# Refining a nanobody against a Mesorhizobium DUF982 protein

The target is a DUF982 domain-containing protein from Mesorhizobium, and the sequence used may represent one domain of it.

Target sequence: MTDRKSFDSPVKLQVGGDKTLRTVKSVEGACEVLIDWPHARRGPFYQSAREVVEAAIAGTATPQQAREAFAALAAHAGVIVDE

The binder is a nanobody of 126 residues, numbered sequentially along its chain rather than by an antibody scheme.

Starting nanobody: QVQLQESGGGLVQAGGSLTLSCAVSGLTVSSHTMGWFRQAPGKEREFVAAIGRIFGTTYYTDSVKGRFTISRDNAKNTVFLQMNSLKPEDTAVYYCAAIEPDRYYNYGNPSDYDYWGQGTQVTVSS

Backbone model:
Amino acid sequence: MTDRKSFDSPVKLQVGGDKTLRTVKSVEGACEVLIDWPHARRGPFYQSAREVVEAAIAGTATPQQAREAFAALAAHAGVIVDE
Amino acid sequence: QVQLQESGGGLVQAGGSLTLSCAVSGLTVSSHTMGWFRQAPGKEREFVAAIGRIFGTTYYTDSVKGRFTISRDNAKNTVFLQMNSLKPEDTAVYYCAAIEPDRYYNYGNPSDYDYWGQGTQVTVSS
Repeated sequence: MTDRKSFDSPVKLQVGGDKTLRTVKSVEGACEVLIDWPHARRGPFYQSAREVVEAAIAGTATPQQAREAFAALAAHAGVIVDE
Repeated sequence: QVQLQESGGGLVQAGGSLTLSCAVSGLTVSSHTMGWFRQAPGKEREFVAAIGRIFGTTYYTDSVKGRFTISRDNAKNTVFLQMNSLKPEDTAVYYCAAIEPDRYYNYGNPSDYDYWGQGTQVTVSS
């Protein structure tokens, strides 16, 4: 397992007023998105994604588990881009 | 070549206000998490405020919450720190800093910042 903890497929987001496309390819990339996640939108989906992503950093969850939790958050927030 | 250049420091009376600016070249401020730190004589550099690159979420150390506001102007490629209700304990050299994106970082940890300005002195008299 590499230190990058890559996703088996990327999660694509469209965020901001100009709809900037961001491609998240790894557990570390997902961590950065969560670091910047708006405080007012940190509900149960955010809490779940944070827990699984942190576990993946620690090696107690898989990168793919982190991907699924992160993608669920992004979908719930309405920022995910369909493939 | 990345350059961060702070300005707007000076002498101000307690209770007063001051706006710091950080003019940036070599990177785009909207693409990087940006922060302000300060260092008083004989003390370690401490976190003051940060603004995230993805959603623009702002963060503040407890002692400045409600008094300081970080913001940015993407057209001018500039970051600001509005400082209100200034106190003598706010006296320090203030530094602008930036983090390279797409990795784990602690926005409050100076070691996680990749680029630094030269600093601007803020002195608050009682």

The target site centres on a helix that presents acidic Glu28, Glu32 and Asp36 alongside nonpolar Cys31, Val33 and Ile35. Nearby lie Arg22 on a strand and Val15, Trp37 and Pro38 in loops. The nanobody approaches it with its CDR2 and CDR3 loops.

All structures and binding effects here are model predictions, and experiments might show otherwise. Each mutant is built from, and compared with, the best design so far, called the template.

## 1. Positions 55 and 104

Changing phenylalanine 55 to histidine and tyrosine 104 to arginine is strongly disfavored by the calculation. In the template, CDR2's Phe55 rests against the target's Val15, Val33, Asp36, Trp37 and Pro38, while CDR3's Tyr104 lies on the target's Cys31 and Ile35. The mutant cannot be placed reliably. Both replacements bring more polar groups to largely nonpolar surfaces, but this pair cannot tell us which matters.

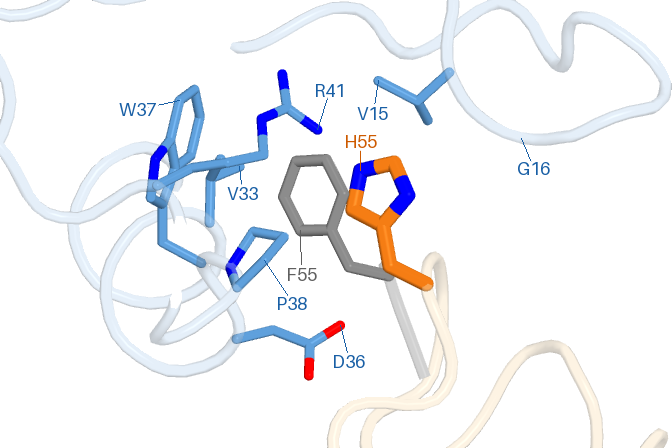
Phenylalanine 55 to histidine, overlaid on the template's pose near target Val15, Val33, Trp37 and Pro38, with the old side chain gray, the new one orange and target residues blue. Each close-up shows one of several predicted models, with close polar atoms joined by dashes; the discussion ignores those that don't recur across predictions.

## 2. Position 32

Replacing histidine 32 with tyrosine makes essentially no difference to the calculation. Neither side chain at this CDR1 position keeps up a contact with the target, which probably explains the indifference. The template stays.

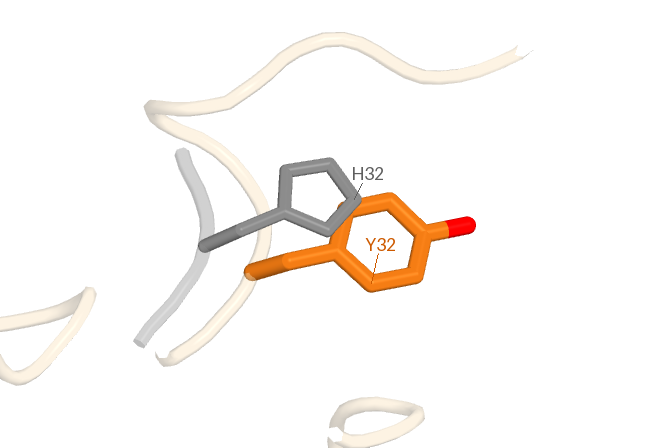
Histidine 32 to tyrosine, with no target residue near enough to draw.

## 3. Position 101

The calculation heavily disfavors proline 101 to isoleucine. Pro101, in CDR3, only grazes the target's Glu32, yet the mutant has no dependable binding pose. So light a contact does not explain the loss. Proline restricts the backbone, and may be holding the loop in shape.

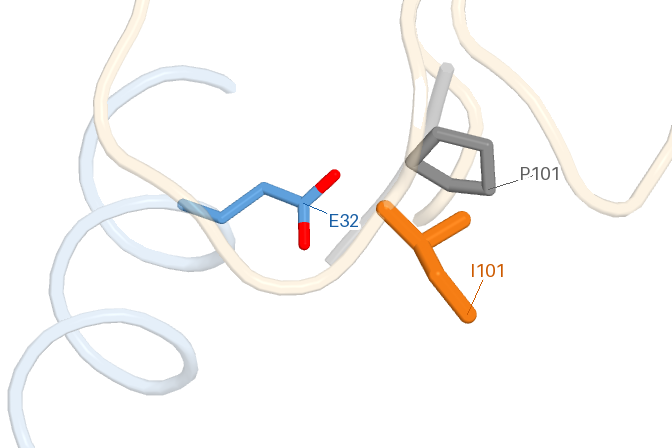
Proline 101 to isoleucine, beside target Glu32.

## 4. Position 105

Tyrosine 105 to methionine is neither favored nor disfavored. Tyr105, in CDR3, packs against the target's Glu32 and Ile35 and hydrogen-bonds to Glu32, whereas methionine merely brushes both. The hydrogen bond therefore seems dispensable, though the template is kept.

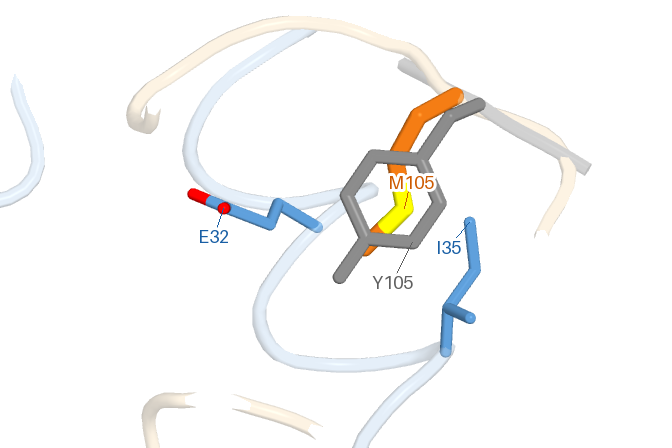
Tyrosine 105 to methionine, beside target Glu32 and Ile35.

## 5. Positions 32 and 105

Together, histidine 32 to tyrosine and tyrosine 105 to phenylalanine are favored by the calculation. The binder's Tyr32 still makes no lasting contact. Phe105 gives up the hydrogen bond but keeps its ring against the target's Glu32 and Ile35.

A hydroxyl must shed water to enter an interface, so a plain ring may suit this spot better. The neutral result for Tyr32 alone points toward Phe105, although Phe105 is never tested by itself. Both replacements enter the template.

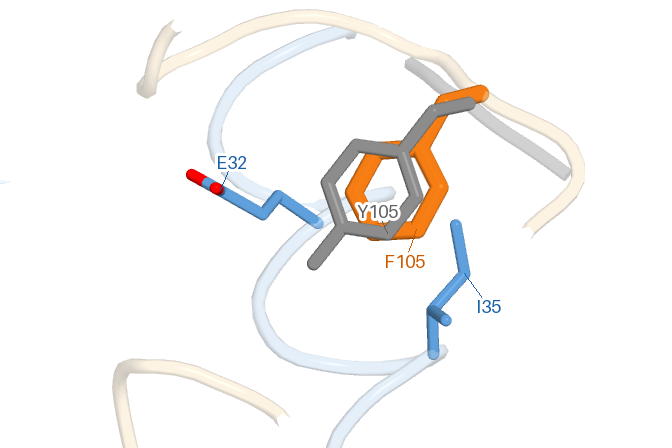
Tyrosine 105 to phenylalanine, beside target Glu32 and Ile35.

## 6. Positions 104 and 105

Tyrosine 104 to asparagine with phenylalanine 105 to leucine is disfavored. In this template Tyr104 packs on the target's Glu28 and Cys31, while the shorter asparagine scarcely reaches Cys31. Leu105 holds on to the target's Glu32 but loses Ile35.

Elsewhere the binder's Tyr107 settles on Ile35, and its Arg53 backbone gains a hydrogen bond to the target's Asp36. These apparently cannot make up for the thinner cover over the helix. The pair is dropped.

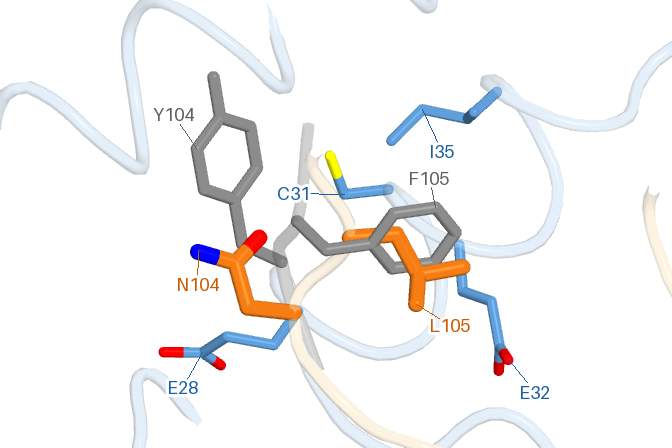
Tyrosine 104 to asparagine and phenylalanine 105 to leucine, with target Glu28, Cys31, Glu32 and Ile35.

## 7. Position 59

The calculation favors tyrosine 59 to tryptophan. In the current template, this CDR2 tyrosine packs on the target's His39 and hydrogen-bonds to Arg42 and the backbone of Ile35. Tryptophan trades those contacts for packing against Ile35 and Asp36.

Other binder residues adjust: Thr57 gains a hydrogen bond to Asp36, the Gly56 backbone loses one, and Tyr104 packs on Ile35. The broader ring plausibly covers the end of the helix well enough to outweigh the lost polar contacts. Trp59 is carried forward.

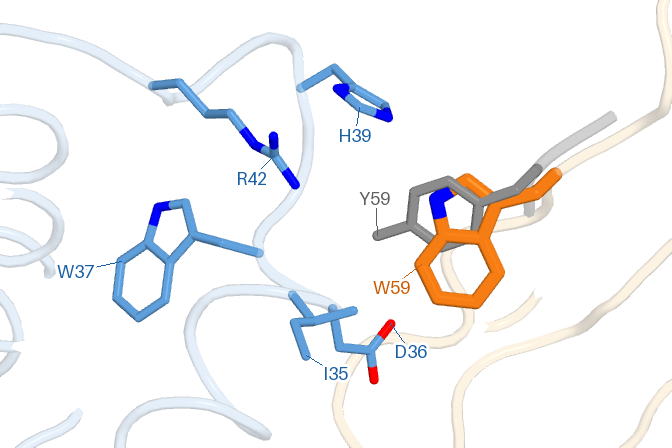
Tyrosine 59 to tryptophan, with target Ile35, Asp36, His39 and Arg42.

## 8. Position 52

Glycine 52 to threonine is sharply disfavored. Gly52 sits at the edge of contact with the target's Asp36, and with threonine there the model finds no convincing pose. A branched side chain may crowd or distort the CDR2 turn, whose backbone hydrogen-bonds to that aspartate.

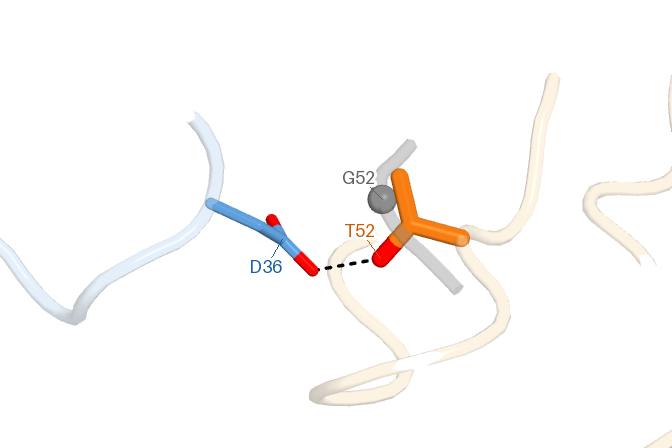
Glycine 52 to threonine, beside target Asp36.

## 9. Positions 53 and 59

Combining arginine 53 to aspartate with tryptophan 59 to valine is disfavored by a wide margin. Arg53, in CDR2, forms a salt bridge with the target's Glu32, despite lying near the positive Arg22. Aspartate keeps the backbone hydrogen bonds to Arg22 and Asp36, but loses the bridge and sets a negative charge beside Glu32 and Asp36.

Val59 gives up the packing on the target's Ile35 and Asp36 and only skims His39, while the binder's Tyr104 loses contacts with Glu28 and Ile35. New contacts from its Gly56 and Tyr107 do not rescue the mutant. Repulsion and lost packing could both contribute.

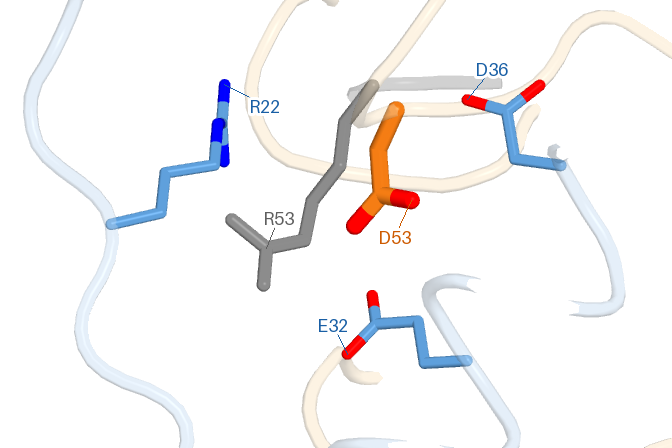
Arginine 53 to aspartate, with target Arg22, Glu32 and Asp36.

## 10. Positions 55 and 105

The calculation strongly disfavors phenylalanine 55 to leucine paired with phenylalanine 105 to leucine. The mutant removes the ring on the target's patch around Val15 and Trp37 as well as the ring on Glu32 and Ile35, and no reliable pose remains. Leucine is nonpolar too, so size and shape are the likelier issue, at either or both positions.

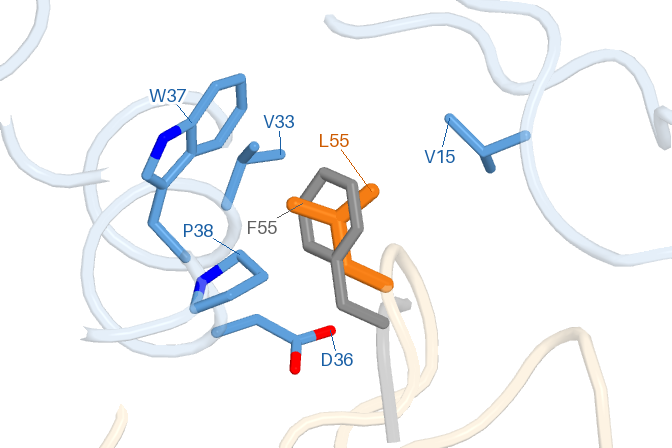
Phenylalanine 55 to leucine, with target Val15, Val33, Asp36, Trp37 and Pro38.

## 11. Position 56

With glycine 56 to aspartate, the calculation is about unchanged. Both residues touch the target's Asp36 only lightly. An added negative charge so near an acid might seem costly, but this CDR2 side chain may point toward solvent. Gly56 stays.

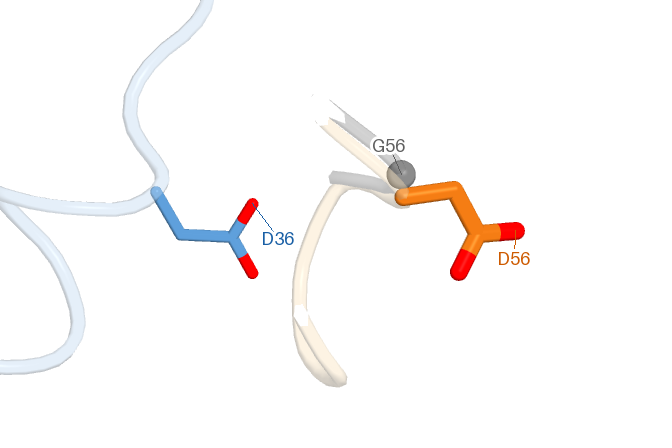
Glycine 56 to aspartate, beside target Asp36.

## 12. Position 104

Tyrosine 104 to arginine is favored by the calculation. Like tyrosine, arginine packs on the target's Cys31 and hydrogen-bonds through its backbone to Glu28. It loses the packing on Ile35 but adds a backbone-to-backbone hydrogen bond with Glu28.

No salt bridge appears, although a positive charge may still suit this acidic helix. Arg104 joins the template. Its success suggests that His55 was the trouble in mutant 1, with the caution that the template has changed since then.

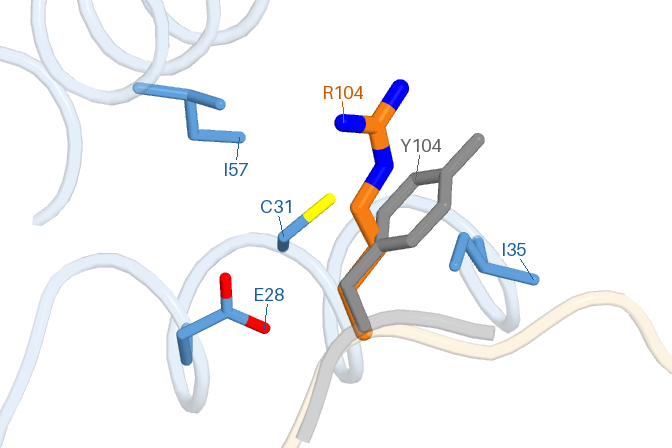
Tyrosine 104 to arginine, with target Glu28, Cys31, Ile35 and Ile57.

## 13. Position 102

Aspartate 102 to proline is heavily disfavored. Asp102, in CDR3, lies near the like-charged Glu32 of the target, but also hydrogen-bonds to it through the backbone. Proline removes the charge and packs on Glu32, yet has no amide hydrogen to donate.

The pose shifts too. The binder's Ser30 and Arg53 lose their hydrogen bonds to the target's Arg22, and Trp59 leaves Asp36, while Ile54 meets Arg22 and Thr57 and Thr58 reach His39. The backbone bond and loop shape probably matter more than relief from repulsion.

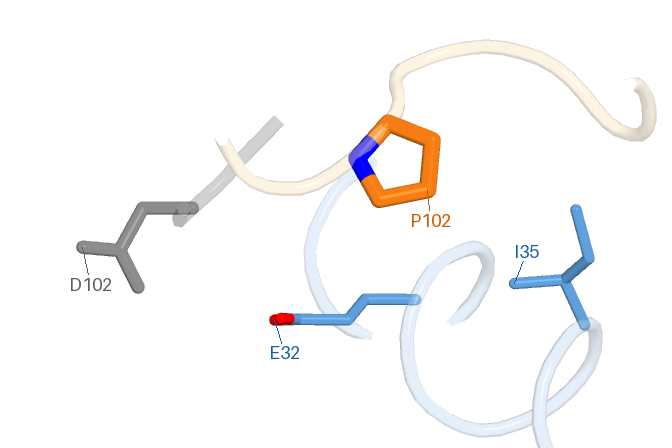
Aspartate 102 to proline, with the template overlaid on the new pose near target Glu32 and Ile35.

## 14. Positions 52 and 54

Glycine 52 to tyrosine together with isoleucine 54 to aspartate is strongly disfavored. Ile54 of CDR2 normally nestles against the target's Glu32, Val33 and Asp36, and the mutant yields no trustworthy pose. Aspartate would put an acid among acids, and tyrosine adds bulk where even threonine was rejected. Either could be enough.

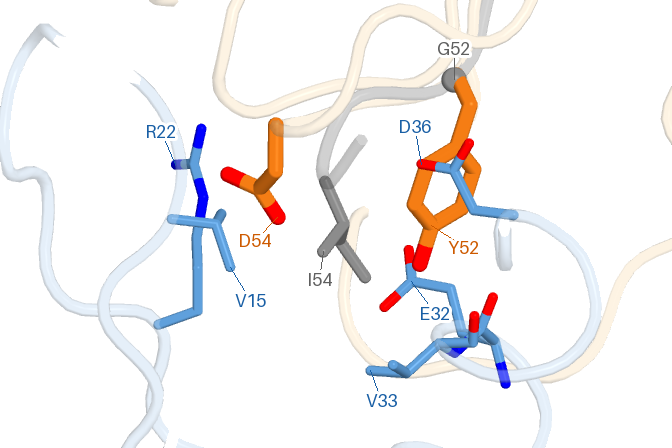
Isoleucine 54 to aspartate and glycine 52 to tyrosine, overlaid on the template's pose near target Val15, Arg22, Glu32, Val33 and Asp36.

## 15. Position 30

The calculation is indifferent to serine 30 to aspartate. Ser30, in CDR1, makes a backbone hydrogen bond to the target's Arg22. Aspartate has only a glancing contact and forms no salt bridge, so an opposite charge nearby brings no predicted benefit. Ser30 is retained.

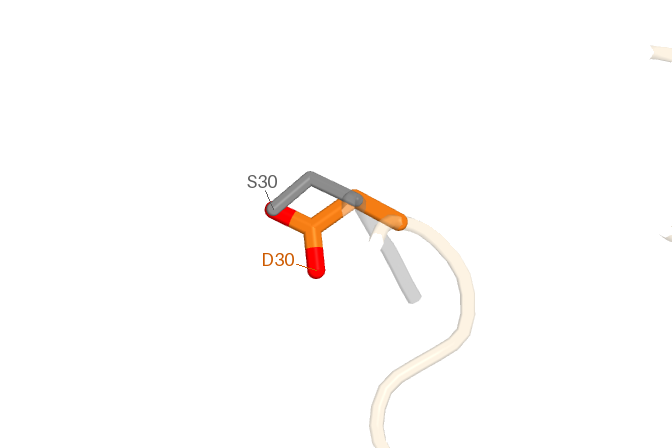
Serine 30 to aspartate, with no target residue near enough to draw.

## 16. Position 56

Glycine 56 to arginine comes out level with the template and is not adopted. Arginine, like glycine, only skirts the target's Asp36. Since both charges are tolerated here, the side chain seems to contribute little to the interface.

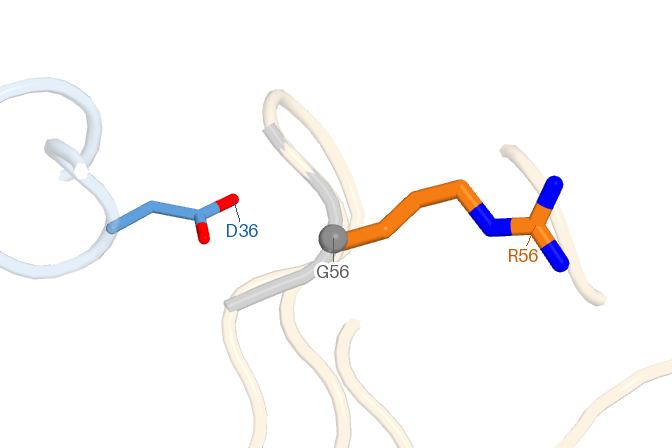
Glycine 56 to arginine, beside target Asp36.

## 17. Positions 53 and 101

The calculation sharply disfavors arginine 53 to asparagine with proline 101 to asparagine. The model can no longer position the binder with confidence. Asparagine cannot reproduce Arg53's salt bridge to the target's Glu32, but losing Pro101 was already damaging by itself, so the arginine's share is unknown.

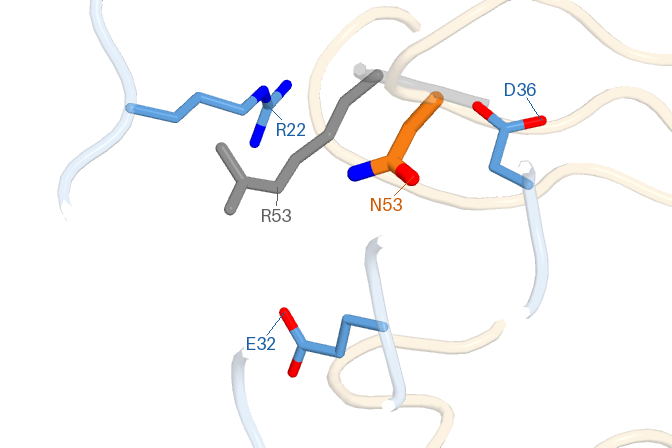
Arginine 53 to asparagine, with target Arg22, Glu32 and Asp36.

## 18. Position 55

Phenylalanine 55 to leucine, on its own, is disfavored by a large margin. Leucine retains the backbone hydrogen bond to the target's Asp36 and still packs on Val15, Asp36 and Trp37, but it loses Val33 and Pro38. The full aromatic ring appears necessary to span this patch, which could also account for mutant 10.

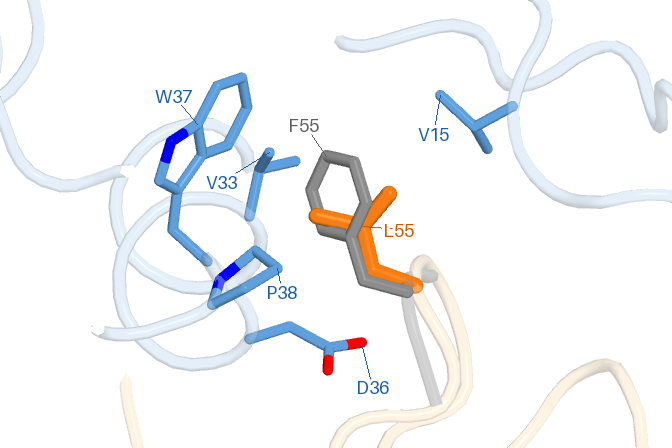
Phenylalanine 55 to leucine, with target Val15, Val33, Asp36, Trp37 and Pro38.

## The resulting design

The best design is mutant 12, which carries histidine 32 to tyrosine, tyrosine 59 to tryptophan, tyrosine 104 to arginine and tyrosine 105 to phenylalanine. The calculation favors it strongly over the start and predicts its interface with confidence.

Final nanobody: QVQLQESGGGLVQAGGSLTLSCAVSGLTVSSYTMGWFRQAPGKEREFVAAIGRIFGTTWYTDSVKGRFTISRDNAKNTVFLQMNSLKPEDTAVYYCAAIEPDRRFNYGNPSDYDYWGQGTQVTVSS

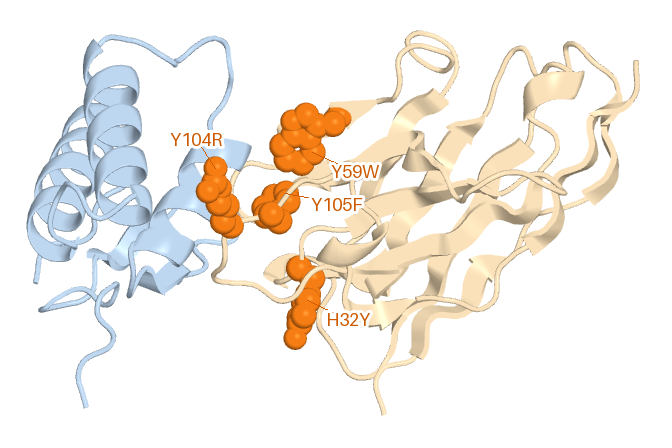
The whole final complex, with the target pale blue, the binder pale orange and side chains that differ from the start as orange spheres.

## What this target wants from a binder

The predictions favor a CDR2 that wraps the target's Asp36 with hydrogen bonds from the binder's Arg53, Ile54, Phe55 and Thr57. The clearest side-chain preference is for phenylalanine at binder position 55, spanning the target's Val15, Val33, Trp37 and Pro38. Tryptophan is favored at 59, over Ile35 and Asp36. A positive residue at 53 for the target's Glu32 and a nonpolar one at 54 for Val33 also look suitable, though neither position was changed alone.

In CDR3, the predictions favor arginine at 104, against the target's Glu28 and Cys31, and probably phenylalanine at 105, over Glu32 and Ile35. Position 102 appears to need a backbone free to donate a hydrogen bond to Glu32.

The calculation argues against shrinking Phe55, enlarging Gly52, replacing Pro101 or putting proline at 102, and less directly against acids at 53 and 54. Binder positions 30, 32 and 56 tolerate the replacements tried, but none of these alone improves predicted binding.